# Binding around an isoleucine loop of Helicobacter acylphosphatase

An isoleucine, flanked by a proline and a lysine, marks a loop on the surface of Helicobacter acylphosphatase. Beside it, a phenylalanine and a leucine lie among polar residues on the target's helices. Together, loop and helices form the site for a 65-residue minibinder.

Target sequence: MIKTLKIKVTGKVQGVGYRKFSKAKADALKITGWSKNLSDGSVEIYAQGDGVHLENFLSLLKTGPIKAQVEDVKFETIADQNFSHFEILE

Starting binder: VEENPNGNGPKTDDELLGERLADIVEAAMLAMDSGDEEIARKAAELKNLAFALIRITKKHRAASQ

Here is the predicted structure of the unmutated complex.
Amino acid sequence: MIKTLKIKVTGKVQGVGYRKFSKAKADALKITGWSKNLSDGSVEIYAQGDGVHLENFLSLLKTGPIKAQVEDVKFETIADQNFSHFEILE
Amino acid sequence: VEENPNGNGPKTDDELLGERLADIVEAAMLAMDSGDEEIARKAAELKNLAFALIRITKKHRAASQ
Repeated sequence: MIKTLKIKVTGKVQGVGYRKFSKAKADALKITGWSKNLSDGSVEIYAQGDGVHLENFLSLLKTGPIKAQVEDVKFETIADQNFSHFEILE
Repeated sequence: VEENPNGNGPKTDDELLGERLADIVEAAMLAMDSGDEEIARKAAELKNLAFALIRITKKHRAASQ
């Protein structure tokens, strides 16, 4: 079942390759959406895909790349949107 | 090209290991979706071990700084 999640990742997560990590894993799990650095130091991610793949994606996001220190991953289900691919937003 | 947005130097051995372990987790997760119960069970074990190694690698990296 396709779902769309709005995700906020906090911790030492900017400048550590987090958005590149998120795109690589999203592509592998057939997840579309985007990831963006926010001004408060967090990473915001919109992720749309199969519910099981989204659960796997969240598990990977809780780890992040090796340089990241992920403190929290919060998410909520939102209304579906139309994404064609997963992209990194600047 | 920015392959490592945190730094401009070559990747360290720990960074390369972390990337390979995350790739193993990804492959295990995909194998869990294959539809075969025995493969899924073994893939789940592999996933858990790979996550554990990532945590250990992060712990050792933090201790080295």

All structures and binding effects described here are computed, not measured.

Initially, binder helix 1 runs from the target's I66 and K67 past its K25 and L60 to its H53. Binder helix 2 follows target S59, L60 and T63 back to the loop. Each new design mutates the working design, meaning the best one so far.

## The binder's N-terminal region and the target loop

The first design combines N4W, in the binder's N-terminal loop, with D14S in helix 1. N4 has no stable partner, and D14 only grazes target I66. The pair is expected to hurt. The binder can no longer be placed reliably, and the sparse original contacts do not explain why.

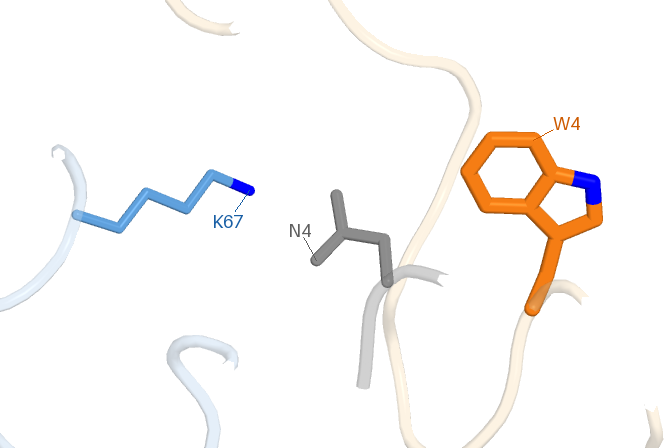
N4W near target K67, overlaid on the earlier pose, with the old side chain gray, the new one orange and the target blue. Here and below, any dashes link polar atoms that lie close in one sampled model; some don't hold up in repeat predictions, and the text doesn't count them.

Next come F51Y and K58E in helix 2. F51 rests on target S59 and L60, while K58 lies against target T63 and I66 and hydrogen-bonds to the backbone of T63, P65 and A68. The calculation disfavors this design and leaves its placement uncertain. Glutamate cannot donate lysine's hydrogen bonds, a plausible cause, though the tyrosine may also contribute.

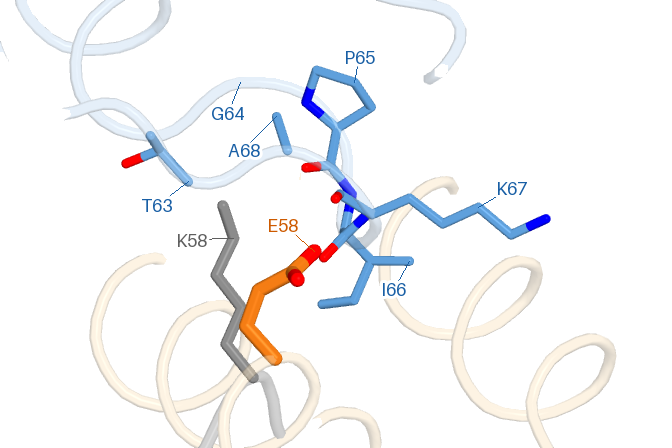
K58E overlaid on the earlier pose, beside target T63 through A68.

K58F alone exchanges that same loop-binding lysine for an aromatic ring. The modelled interface deteriorates, and no clear binding mode emerges. Hydrophobic bulk apparently cannot replace an ammonium group facing backbone carbonyls.

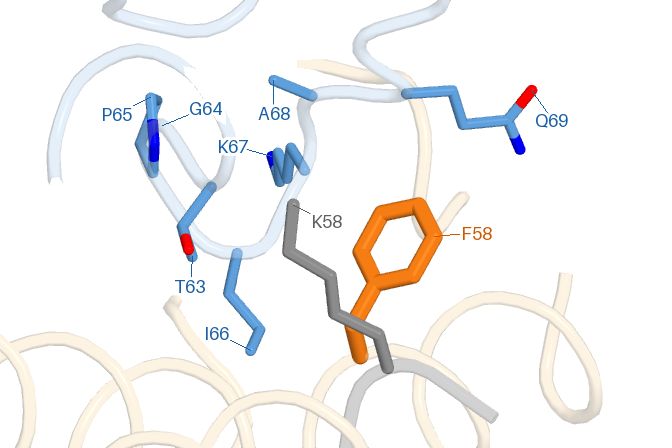
K58F overlaid on the earlier pose, beside target T63 through Q69.

T57W enlarges the neighboring binder residue, which leans on target I66. This is expected to be a weaker binder. Its contacts cannot be assigned, but tryptophan may be too large to sit so near the loop.

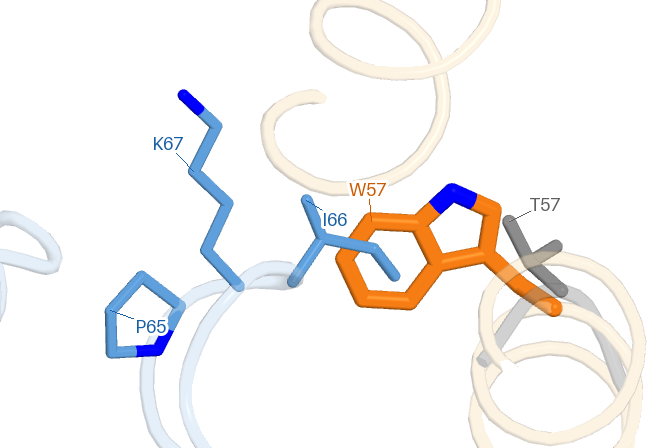
T57W overlaid on the earlier pose, with target P65, I66 and K67.

## The target's helical face and the adjoining loop

A22K and V25F both alter helix 1. A22 scarcely reaches target F21, K25 and L60, while V25 sits against that leucine. The combination is disfavored by the calculation, which finds no dependable arrangement. A charge near hydrophobic residues or crowding by the new ring could be responsible.

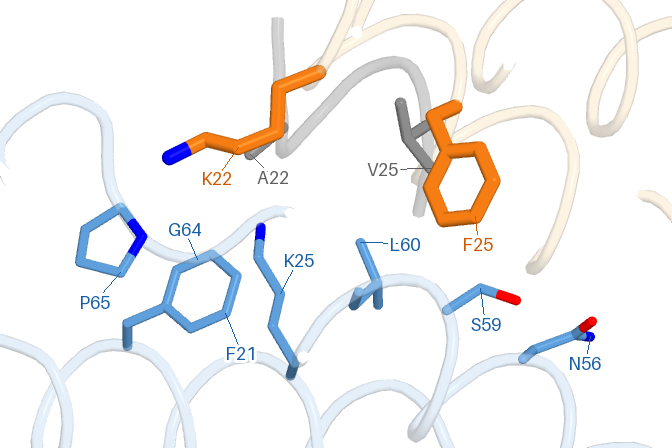
A22K and V25F with target residues including F21, K25 and L60.

A22F puts a ring in place of the same lightly engaged alanine. The modelled interface improves, and this becomes the working design. F22 nestles against target F21, K25, L60 and T63, probably filling space that alanine leaves empty. Binder F51 now reaches target T63, and binder K58 adds a hydrogen bond to the backbone of target G64. These gains seem to outweigh the loss of binder D23's salt bridge to target K25, and of packing by binder V25 and E26 on target L60 and A28, respectively.

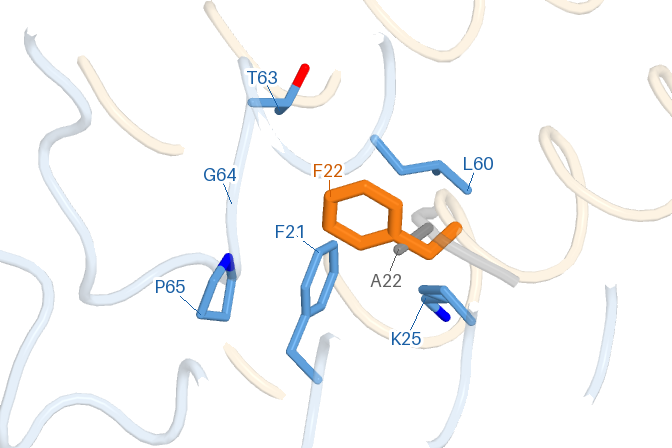
A22F among target F21, K25, L60 and T63.

One helical turn along, E26P replaces a glutamate that lies against target K25 and forms a salt bridge with it. The mutation is expected to hurt badly. No trustworthy pose remains, probably because proline lacks a backbone amide hydrogen and distorts helix 1.

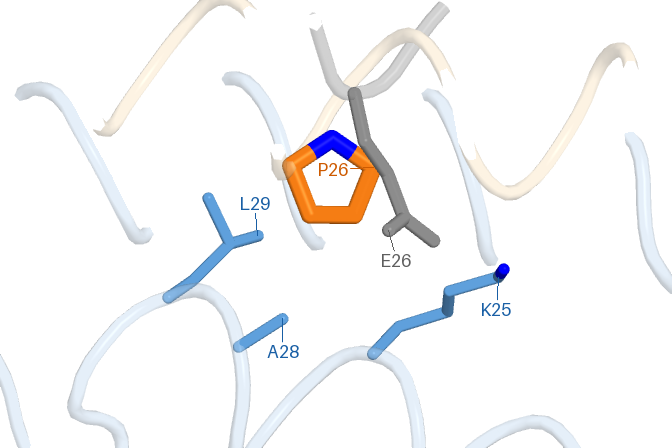
E26P near target K25, A28 and L29.

Another design pairs N4M with K58W. Binder N4 here brushes target K67, while K58 bonds to the backbone around target I66. The calculation strongly disfavors the pair and cannot settle on a placement. Given K58F, losing the lysine is the likelier cause, although the two mutations are not separated.

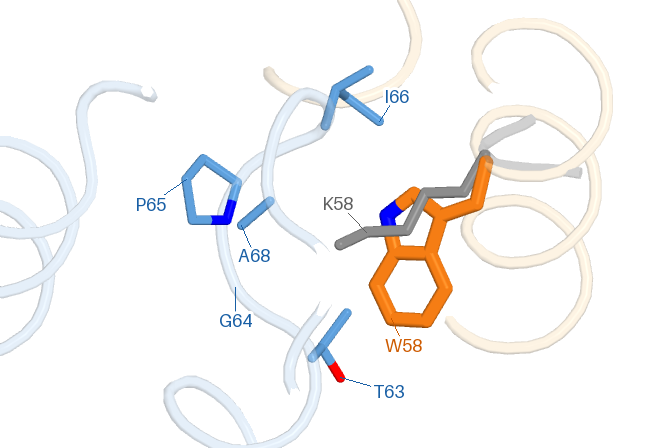
K58W overlaid on the earlier pose, with target T63 through I66 and A68.

D33E lengthens an acidic side chain in helix 1 that now only skims target V52 and H53. It is expected to help and is carried forward. E33 hydrogen-bonds to target H53, suggesting that the extra methylene supplies the necessary reach.

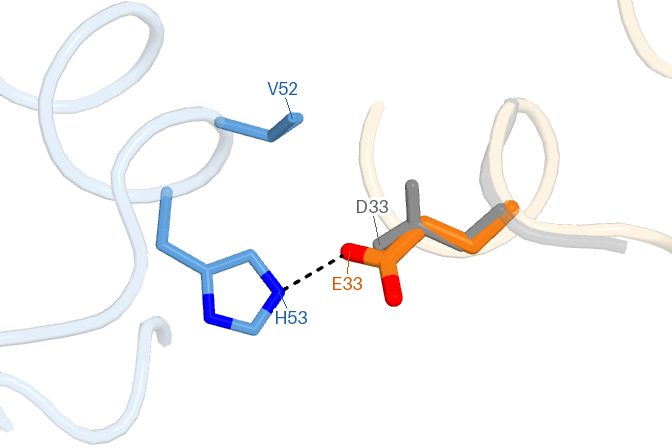
D33E beside target V52 and H53.

E26V substitutes a small hydrophobic residue for the glutamate paired with target K25. The result is expected to be a stronger binder, and V26 joins the working design. Valine makes only glancing contact with target K25, A28 and L60, while distant binder R61 gains packing against target K67. The local contacts do not readily explain the gain. The salt bridge is evidently dispensable, however, which supports blaming the backbone for the proline result.

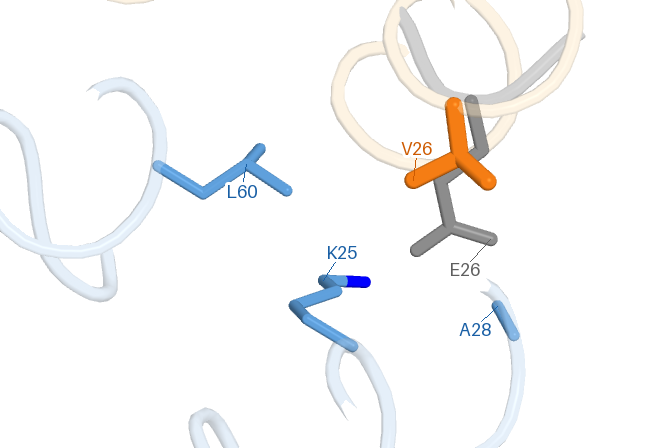
E26V with target K25, A28 and L60.

## Around target I66 and K67

N4D adds a negative charge at a binder loop position with no lasting target contact. Predicted binding is essentially unchanged, so N4 stays. Aspartate finds no partner either, which probably explains the indifference.

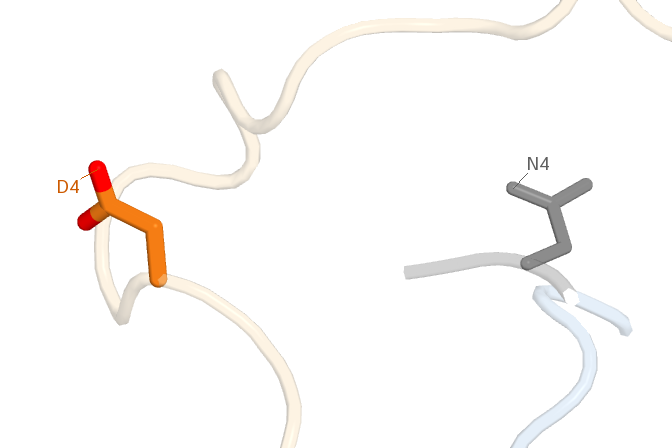
N4D with the old binder overlaid on the new pose and no target residue close enough to draw.

In helix 1, E15Q neutralizes a side chain resting on target K67. The calculation has no real preference, and E15 is retained. Glutamine keeps the packing, so charge seems to matter little here.

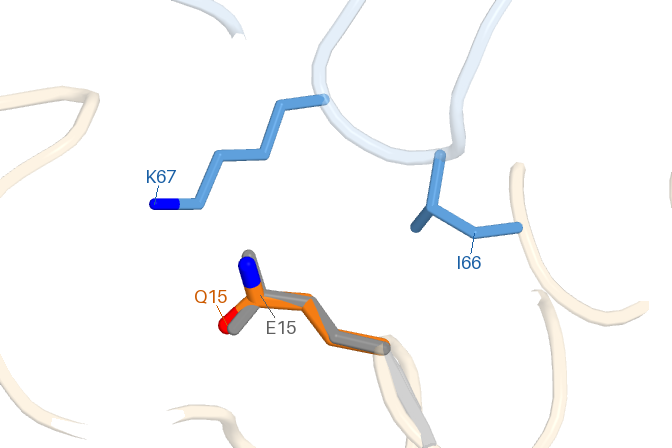
E15Q beside target I66 and K67.

K58N offers a short, neutral amide in place of the lysine bonded to the backbone of target T63, G64, P65 and A68. The modelled interface deteriorates sharply. N58 loses those bonds and merely grazes target I66, while binder T57 and R61 lose their packing on target I66 and K67, respectively. Polarity alone appears insufficient: lysine's length and charge probably hold this whole stretch against the loop.

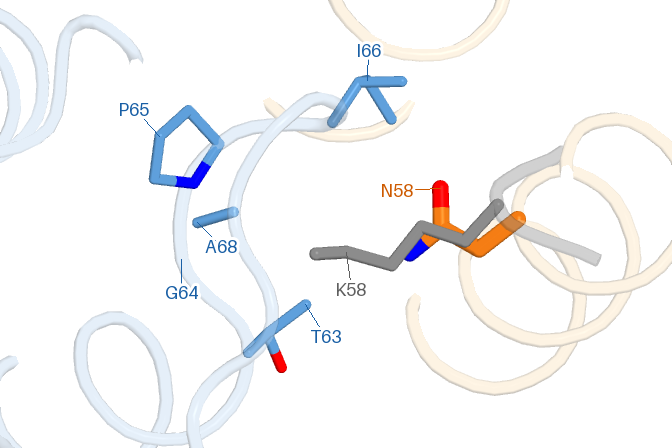
K58N facing target T63 through I66 and A68.

V1M and R61Y arrive together. V1 has no consistent target contact, whereas R61 in helix 2 lies across target I66 and K67. This design is favored by the calculation, and both mutations are kept. M1 remains free, Y61 covers the same residues as arginine did, and binder E15 gains packing on target I66. Tyrosine may help by providing a broad surface without a positive charge beside the target lysine, but its effect is not isolated from V1M.

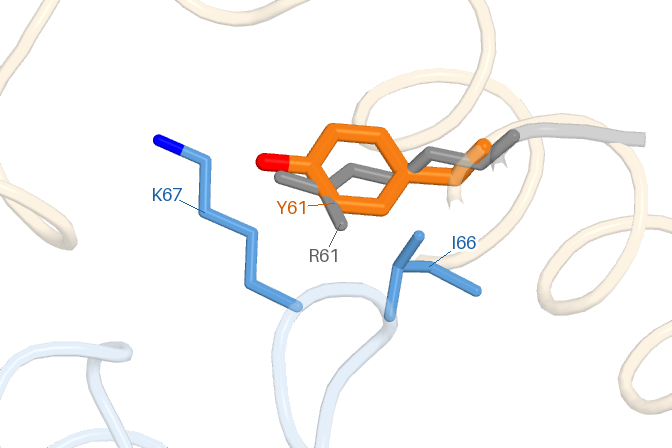
R61Y against target I66 and K67.

## Along helix 2 and back to the N-terminal region

F51W enlarges the binder ring that sits on target S59 and L60. The modelled interface is about as good as before, and F51 stays. Tryptophan also reaches target T63, and binder D23 regains its salt bridge with target K25. Meanwhile, binder E33 loses packing on target H53, and binder K58 loses its bond to target G64. The gains and losses plausibly cancel.

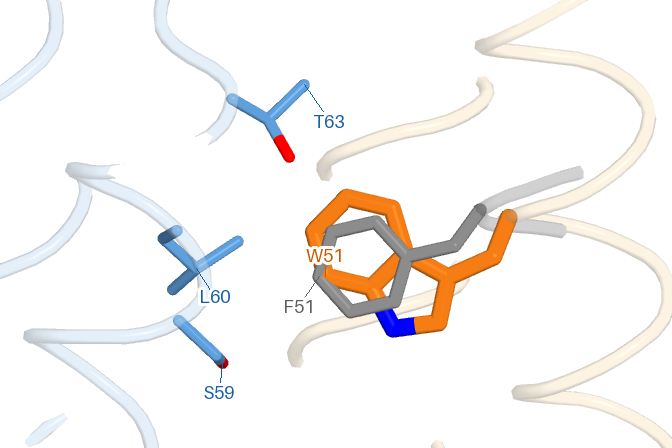
F51W with target S59, L60 and T63.

E2G removes a binder loop side chain that has no steady hold on the target. It is expected neither to help nor to hurt, and is not adopted. Glycine is equally unengaged, as suits a position outside the interface.

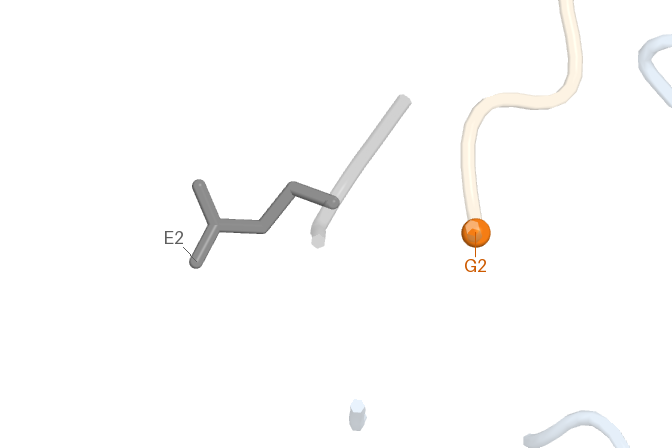
E2G with the old binder overlaid on the new pose and no target residue near enough to show.

Y61L trades the ring lying on target I66 and K67 for a branched aliphatic side chain. A weaker binder is predicted, so tyrosine remains. Leucine touches the same residues, leaving the difference unexplained by contacts alone. Since it is also uncharged, tyrosine's larger, flatter surface may matter beyond the removal of arginine's charge.

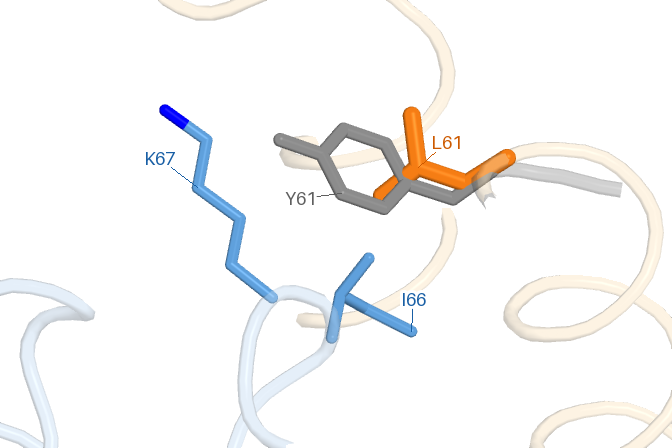
Y61L against target I66 and K67.

E15M replaces a glutamate that now contacts target I66 and K67 and forms a salt bridge with the latter. The computed outcome hardly moves, and the working design stands. Methionine preserves the packing without the bridge, while binder E33 loses packing on target H53. As with E15Q, the charge appears optional.

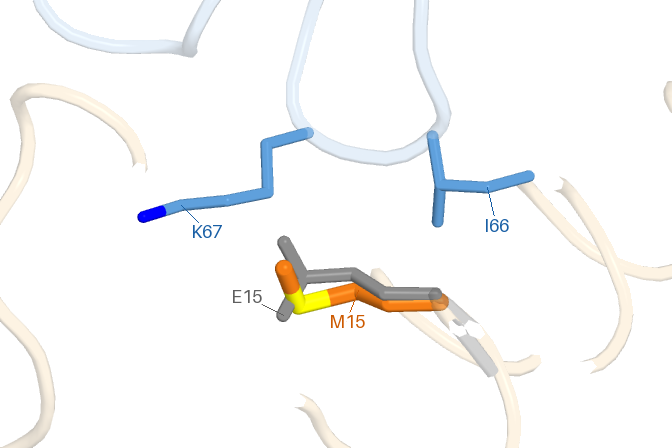
E15M beside target I66 and K67.

## The whole interface

The best design overall carries V1M, A22F, E26V, D33E and R61Y. It is expected to be a much stronger binder than the start. Its confidently modelled interface also includes binder M29 against target N56 and L60, and a backbone hydrogen bond between binder G7 and target G15.

Final binder: MEENPNGNGPKTDDELLGERLFDIVVAAMLAMESGDEEIARKAAELKNLAFALIRITKKHYAASQ

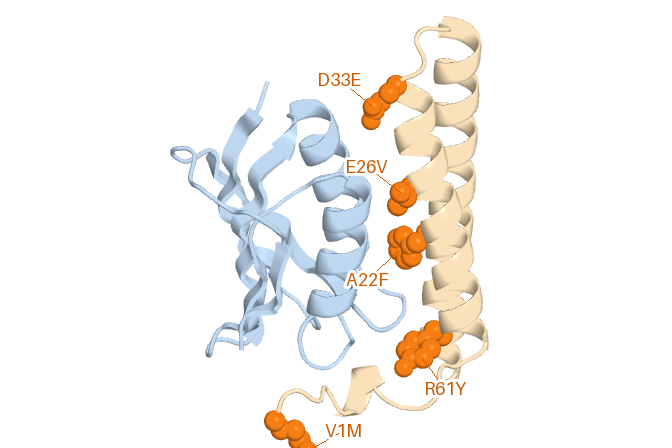
The final complex, with the target pale blue, the binder pale orange and side chains that differ from the start as orange spheres.

The predictions favor a binder that holds both parts of this site. At the target loop, they favor lysine at binder position 58 to donate hydrogen bonds to the backbone, supported by a compact threonine at 57 and tyrosine over leucine at 61. On the helical face, they favor phenylalanine at binder position 22 against target F21 and L60, valine at 26, and a glutamate at 33 long enough to reach target H53. Binder position 51 accepts phenylalanine or tryptophan, and position 15 accepts charged or neutral side chains that lie along target K67.

The calculation disfavors replacing binder K58, putting tryptophan at 57 or interrupting helix 1 with proline. Salt bridges to the target's lysines appear to count for less than hydrophobic packing and hydrogen bonds to its loop backbone.